# Designing a nanobody against a Streptomyces winged helix-turn-helix regulator

The target is a winged helix-turn-helix transcriptional regulator from Streptomyces, possibly just one domain of it.

Target sequence: MIRMDVAQPPWRRIAAALEQRIADGTYASGSRLPGTVPLSVEFGVAPSTVAKAVQDLKRRGLVTASPGWGTFVV

Starting nanobody, numbered sequentially along the chain: QVQLQESGGGLVQAGGSLRLSCAASGRTFSIILMGWYRQAPGKERELVATISSGGGIKYADSVRGRFTIARDNAKNTVYLQMNSLNPEDTAVYYCNAKRINRERLRLDEYWGQGTQVTVSS

All structures and binding outcomes here are computed predictions, not measurements.

## Step 1: R102L

Problem: The binder's Arg102, in CDR3, rests against target Trp69. Is R102L predicted to help or hurt binding?

Solution: Neither, so the starting design remains the parent, the best design so far. Leu102 still meets Trp69, suggesting that this contact needs a hydrocarbon surface more than a charge. Elsewhere, binder Ile32 gains contact with target Thr64, while binder Lys58 loses its hydrogen bond to the target's Arg60 backbone.

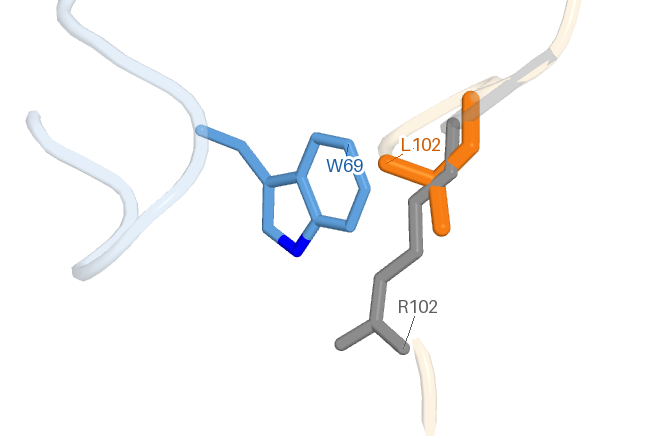
R102L beside target Trp69, with the old side chain in gray, the new one in orange and target residues in blue. Throughout, dashed lines are the polar contacts of just the one model drawn; the text follows the consensus of the predictions, so the two can differ.

## Step 2: K98F/I100W/R106H/L107Q

Problem: In the binder's CDR3, Lys98 touches target Val74, Ile100 lies against target Trp69 and Phe72, and Arg106 hydrogen-bonds to the target's Ser29 backbone. Binder Leu107 contacts target Gly30 and Phe72, forming a backbone-to-backbone hydrogen bond with the glycine. How would you describe the predicted impact of K98F/I100W/R106H/L107Q?

Solution: Strongly negative, and the parent stays. No reliable binding arrangement emerges. A bulky tryptophan and a polar glutamine may fit poorly around target Phe72, but no single swap can be blamed.

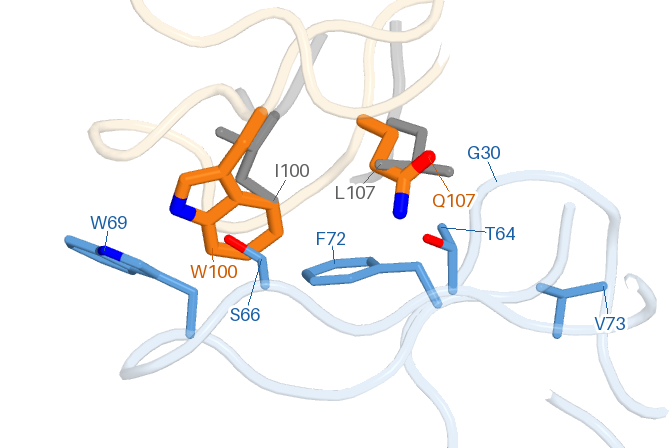
L107Q and I100W laid onto the parent's pose, near target Gly30, Trp69 and Phe72.

## Step 3: K58N

Problem: The binder's Lys58, in CDR2, lies along target Arg60 and Gly61 and hydrogen-bonds to the Arg60 backbone. Is K58N enhancing, neutral or detrimental for predicted affinity?

Solution: Detrimental, so the swap is dropped. The modelled complex becomes uncertain. Asparagine is shorter and uncharged, and probably cannot reach the backbone at the end of this target helix.

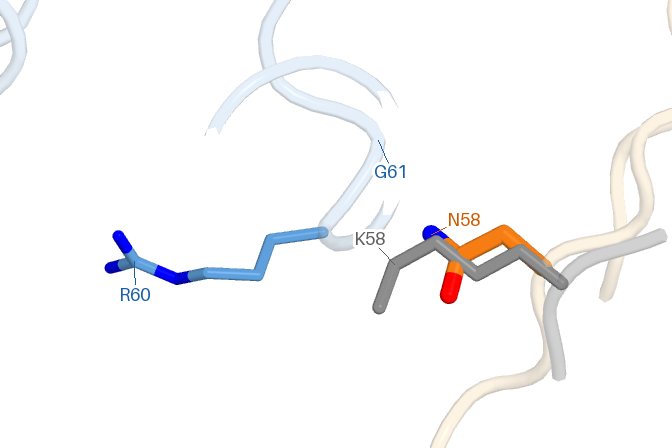
K58N next to target Arg60 and Gly61.

## Step 4: R106Q

Problem: Binder Arg106 hydrogen-bonds to the backbone of Ser29 in a target loop. How would R106Q change the modelled interaction?

Solution: It would weaken it, and the parent is kept. The variant has no dependable pose. Glutamine can donate hydrogen bonds, but arginine's reach and charge may suit this backbone better.

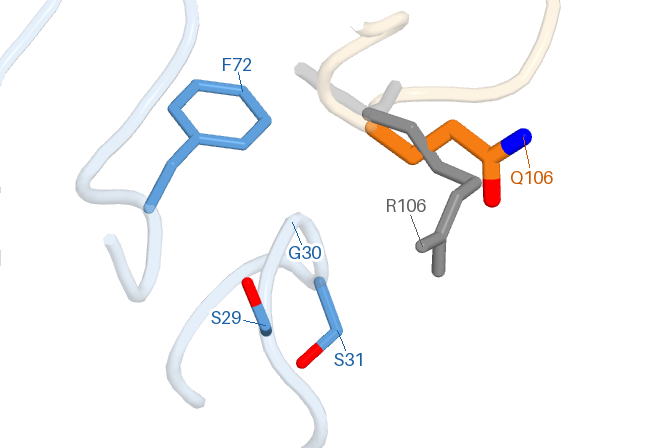
R106Q near target Ser29, Gly30, Ser31 and Phe72.

## Step 5: L33G

Problem: The binder's Leu33, in CDR1, sits against target Val74. What happens to predicted binding in the L33G variant?

Solution: It falls sharply, so leucine stays. The binder can no longer be placed with confidence. Glycine removes a hydrophobic contact and may also loosen the base of CDR1.

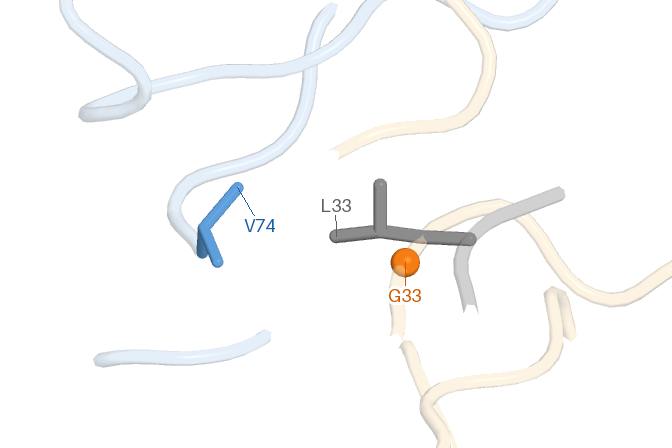
L33G beside target Val74.

## Step 6: T28I/I100L/R102P/L105P

Problem: The binder's Thr28, in CDR1, has no lasting target contact. Its Ile100, Arg102 and Leu105 surround target Trp69, with the first also touching target Phe72 and the last target Arg32. Is T28I/I100L/R102P/L105P expected to keep, gain or lose binding?

Solution: It is likely to lose a great deal, and is set aside. No convincing complex forms. Two prolines could distort CDR3 by restricting its backbone, though their effect is not separated from the other swaps.

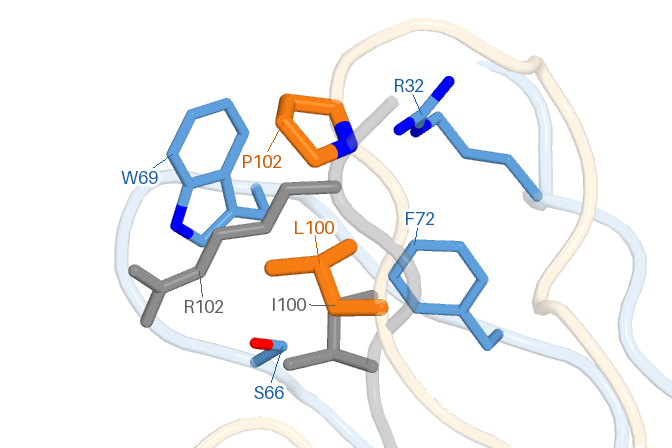
I100L and R102P near target Arg32, Ser66, Trp69 and Phe72.

## Step 7: K98W

Problem: Binder Lys98 leans on target Val74. Say whether K98W is predicted to hurt or help binding.

Solution: It helps, and this variant becomes the parent. Trp98 keeps the Val74 contact, and its broad ring plausibly covers that nonpolar residue better than a flexible, charged lysine. Binder Leu33 leaves Val74, and binder Lys58 moves its hydrogen bond from the target's Arg60 backbone to that of Arg59.

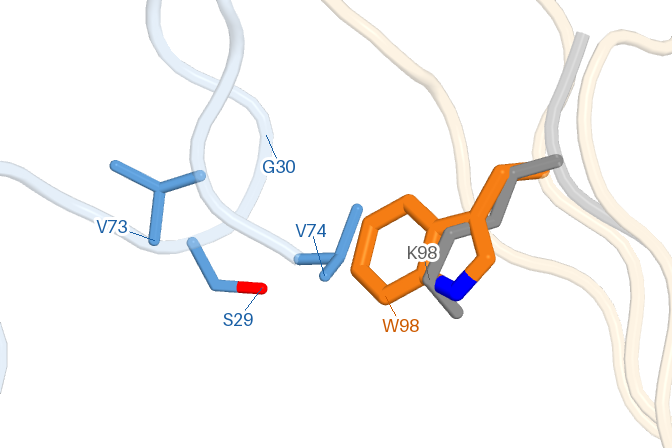
K98W with target Ser29, Gly30, Val73 and Val74.

## Step 8: K58Q

Problem: Binder Lys58 now hydrogen-bonds to the target's Arg59 backbone and still lies along target Arg60 and Gly61. How would you describe the predicted impact of K58Q?

Solution: Very negative, so the parent holds. The binder takes a different pose, with Gln58 against target Val45. As with asparagine, a neutral amide seems a poor substitute for a positive group at a helix end, where backbone carbonyls tend to be exposed.

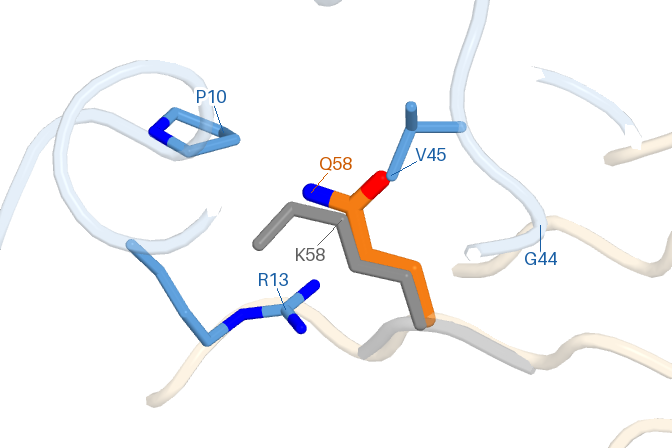
K58Q with the parent laid onto the new pose, near target Pro10, Arg13, Gly44 and Val45.

## Step 9: I100F

Problem: Binder Ile100 nestles against target Trp69 and Phe72. Classify the predicted effect of I100F on affinity: enhancing, neutral or detrimental?

Solution: Highly detrimental, and the swap is discarded. The pose shifts and Phe100 meets target Thr64 and Val74 instead, while binder Lys58 loses its hydrogen bond to target Arg59 and its contact with Gly61. A rigid ring may not fit beside the target's two aromatic residues.

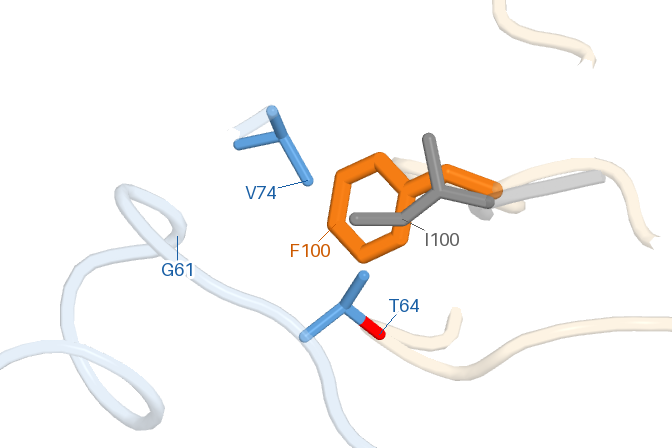
I100F with the parent laid onto the new pose, near target Gly61, Thr64 and Val74.

## Step 10: L33G/I100M/R102L/R106H

Problem: Binder Leu33 now touches target Thr64. The binder's Ile100 meets target Trp69 and Phe72, its Arg102 meets Trp69, and its Arg106 bonds to the target's Ser29 backbone while resting on Gly30. How would L33G/I100M/R102L/R106H change the modelled interaction?

Solution: It would weaken it greatly, leaving the parent in place. The pose is unresolved. L33G is a suspect, having been costly alone, and the result says little about the other three swaps.

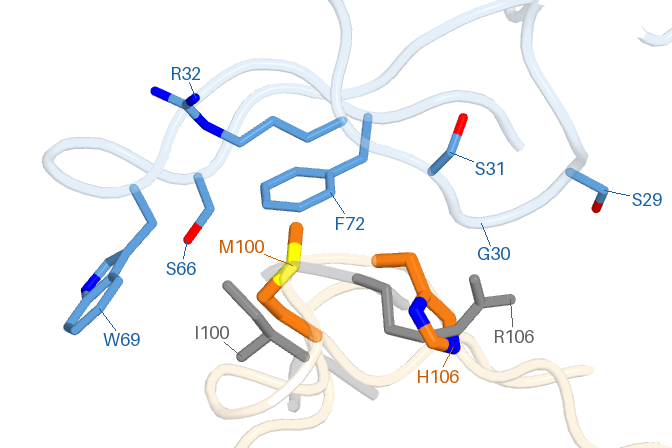
I100M and R106H laid onto the parent's pose, near target Ser29, Gly30, Trp69 and Phe72.

## Step 11: W98L

Problem: Binder Trp98 covers target Val74. What happens to predicted binding with W98L?

Solution: It drops steeply, so tryptophan is retained. No trustworthy pose is found. Leucine is hydrophobic too, but probably offers too little surface.

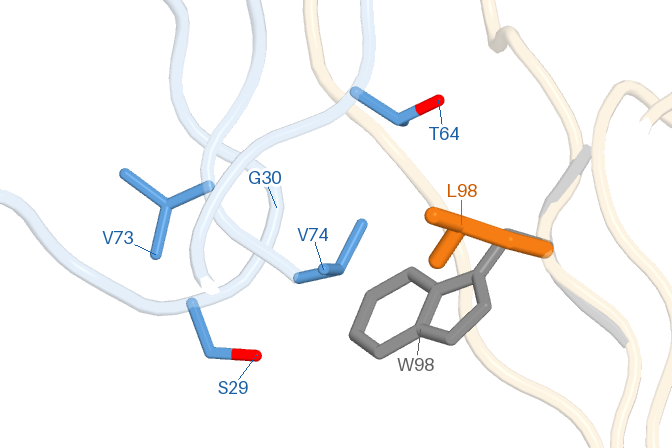
W98L laid onto the parent's pose, near target Thr64, Val73 and Val74.

## Step 12: W98F

Problem: The parent still has Trp98 against target Val74. Is the W98F variant expected to keep, gain or lose binding?

Solution: It is likely to lose heavily, and the parent is unchanged. Phe98 still reaches Val74, but binder Lys58 loses its bond to the target's Arg59 backbone. The local contacts do not explain so large a loss, although tryptophan's larger ring may help position the whole binder.

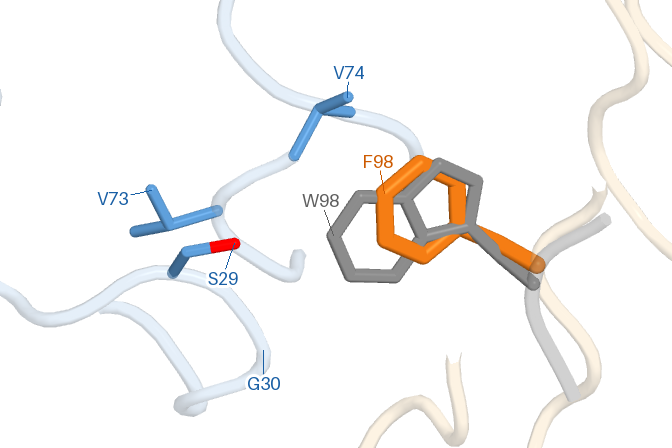
W98F with target Ser29, Gly30, Val73 and Val74.

## Step 13: L107I

Problem: Binder Leu107 pairs its backbone with target Gly30 and sits against that residue and Phe72. Does L107I hurt or help predicted binding?

Solution: It hurts badly and is not carried forward. The pose shifts, and Ile107 keeps target Phe72 but loses Gly30. Binder Ile32 gains contact and a backbone hydrogen bond with target Thr64, and binder Leu33 regains target Val74, but binder Lys58 lets go of target Arg59 and Arg60. Isoleucine branches close to the backbone, which may disturb the pairing with Gly30.

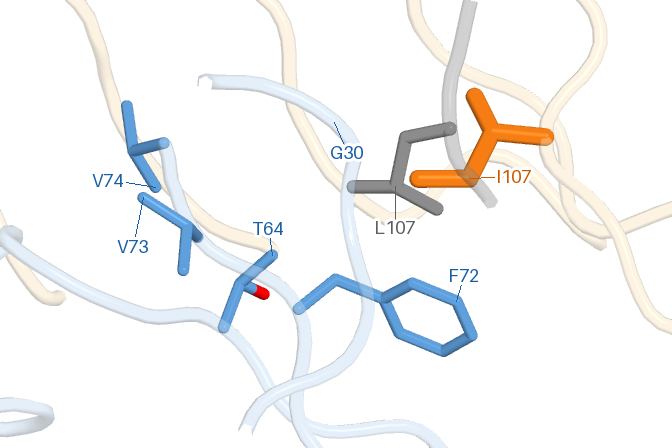
L107I near target Gly30, Thr64, Phe72 and Val74.

## Step 14: L107Y

Problem: Binder Leu107 again starts against target Gly30 and Phe72, with its backbone bonded to Gly30. How would you describe the predicted impact of L107Y?

Solution: Strongly negative, so leucine remains. The complex has no well-defined arrangement. Tyrosine may be too large, and together with isoleucine it suggests a site that is particular about shape.

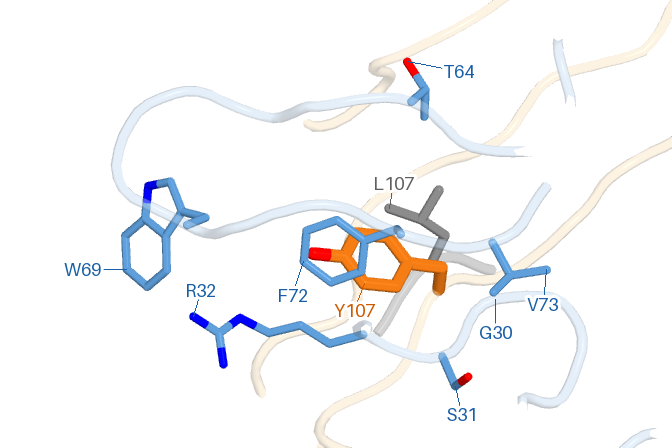
L107Y laid onto the parent's pose, near target Gly30, Arg32, Trp69 and Phe72.

## Step 15: L33R/K58Y/L105Y/L107F

Problem: The binder's Leu33 touches target Thr64, and its Lys58 holds target Arg59 through Gly61. Its Leu105 meets target Arg32 and Trp69, and its Leu107 meets target Gly30 and Phe72. Is L33R/K58Y/L105Y/L107F enhancing, neutral or detrimental for predicted affinity?

Solution: Severely detrimental, and the parent stands. The binder finds no credible placement. Losing the charge at binder position 58 and adding a ring at 107 both echo earlier losses, though neither is isolated here.

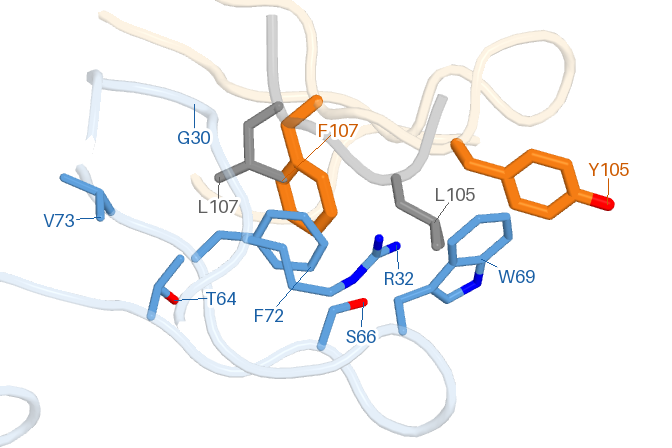
L107F and L105Y near target Gly30, Arg32, Trp69 and Phe72.

## Step 16: I32V/L33A/R106G/L107I

Problem: In CDR1, binder Ile32 grazes target Thr64 and Ser66, and binder Leu33 rests on Thr64. The binder's Arg106 and Leu107 hydrogen-bond to the target backbone at Ser29 and Gly30, and Leu107 also touches target Phe72. How would I32V/L33A/R106G/L107I change the modelled interaction?

Solution: It would weaken it markedly, so none of these swaps is kept. The pose is again uncertain. L107I was damaging alone, and removing the binder's Arg106 side chain may further loosen the hold on the same target loop.

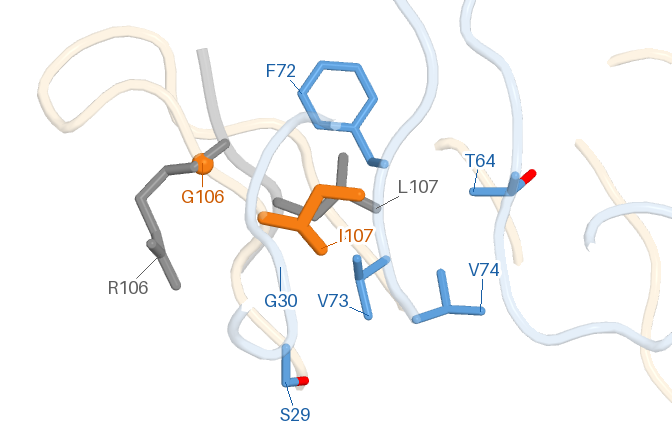
L107I and R106G laid onto the parent's pose, near target Ser29, Gly30 and Phe72.

## Step 17: I32V/K58R/I100M/L105D

Problem: The binder's Ile32 brushes target Thr64 and Ser66, and its Lys58 bonds to the target's Arg59 backbone alongside Arg60 and Gly61. Its Ile100 contacts target Trp69 and Phe72, and its Leu105 contacts target Arg32 and Trp69. What happens to predicted binding with I32V/K58R/I100M/L105D?

Solution: It goes up, and all four swaps pass into the new parent. Binder Asp105 gives up Trp69 but forms a salt bridge with target Arg32. Binder Arg58 hydrogen-bonds to the target's Arg60 backbone and still lies along Arg60 and Gly61.

Binder Met100 keeps both aromatic partners, binder Val32 settles against target Ser66, and binder Leu33 returns to target Val74. The new charge pair is an appealing explanation, but the gain belongs to the set.

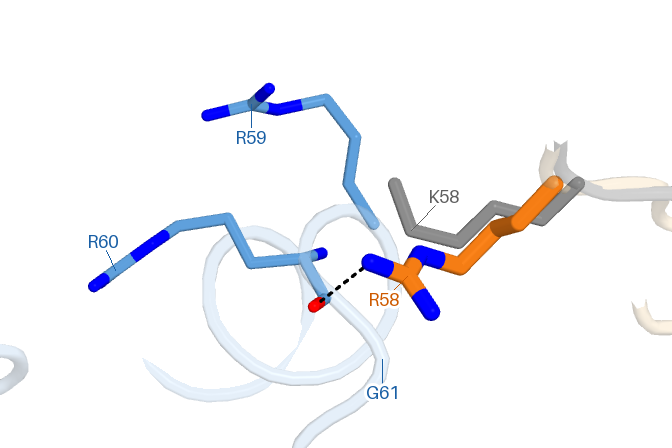
K58R beside target Arg59, Arg60 and Gly61.

## Step 18: S53R/R58K/M100I/D105S

Problem: The binder's Ser53, in CDR2, just skims target Pro67. Its Arg58 bonds to the target's Arg60 backbone, its Met100 lies on target Trp69 and Phe72, and its Asp105 pairs with target Arg32. Is S53R/R58K/M100I/D105S expected to keep, gain or lose binding?

Solution: It is likely to lose binding, so the parent is retained. On the binder, Arg53 finds no steady partner and Ile100 keeps the aromatic contacts. Its Lys58 stays against target Arg60 and Gly61 without the hydrogen bond, and its Ser105 only grazes target Arg32 and Phe72. Losing both that bond and the salt bridge could account for the decline.

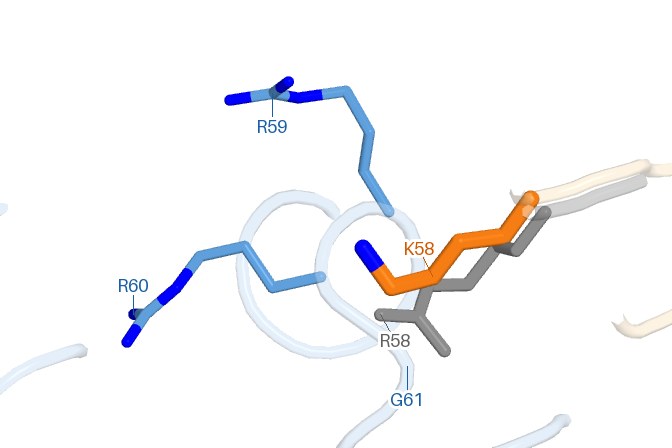
R58K beside target Arg59, Arg60 and Gly61.

## Step 19: E109K

Problem: Binder Glu109, in CDR3, has no consistent contact with the target. Say whether E109K is predicted to hurt or help binding.

Solution: It helps, and the swap is kept. Lys109 makes only a glancing contact with target Ser29, too little to explain the gain. Reversing the charge might influence the shape or electrostatics of CDR3.

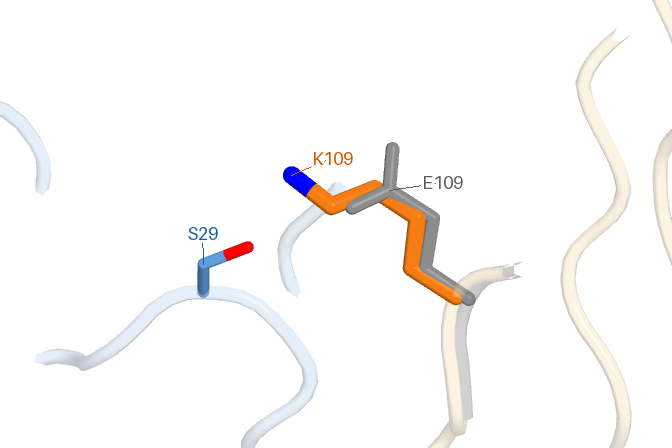
E109K near target Ser29.

## The resulting design

The best design overall carries I32V/K58R/K98W/I100M/L105D/E109K. Its predicted binding is far better than that of the starting nanobody, and its interface is modelled with confidence.

Final sequence: QVQLQESGGGLVQAGGSLRLSCAASGRTFSIVLMGWYRQAPGKERELVATISSGGGIRYADSVRGRFTIARDNAKNTVYLQMNSLNPEDTAVYYCNAWRMNRERDRLDKYWGQGTQVTVSS

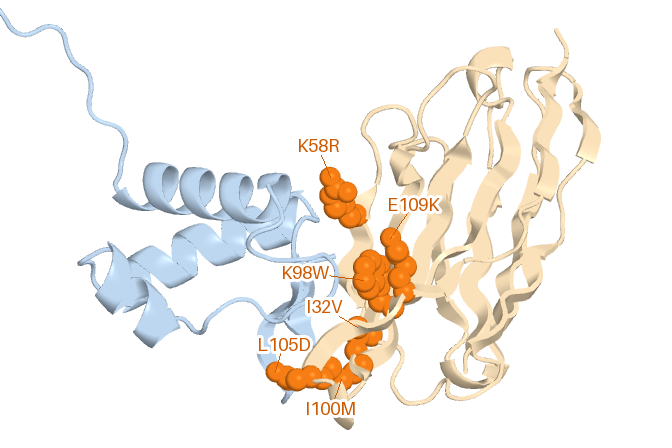
The whole final complex, with the target in pale blue, the binder in pale orange and the side chains that differ from the start as orange spheres.

## What the predictions favor for this target

CDR3 carries most of the interface. The predictions favor tryptophan at binder position 98, over target Val74, and methionine or isoleucine at 100, against target Trp69 and Phe72. Leucine at binder 107 meets Phe72 while its backbone pairs with target Gly30, and leucine at binder 33 covers target Thr64 and Val74. Binder position 102 accepts arginine or leucine against Trp69.

Around this hydrophobic core, the predictions favor long, positive side chains that reach the target backbone: arginine or lysine at binder 58 for the helix end at Arg59 and Arg60, and arginine at binder 106 for Ser29. Aspartate at binder 105, facing target Arg32, and valine at binder 32 are supported only as part of a group. Lysine at binder 109 is favored for unclear reasons.

On the binder, the predictions argue against glycine at 33, neutral amides at 58 or 106, leucine or phenylalanine in place of Trp98, phenylalanine at 100, and isoleucine or tyrosine at 107.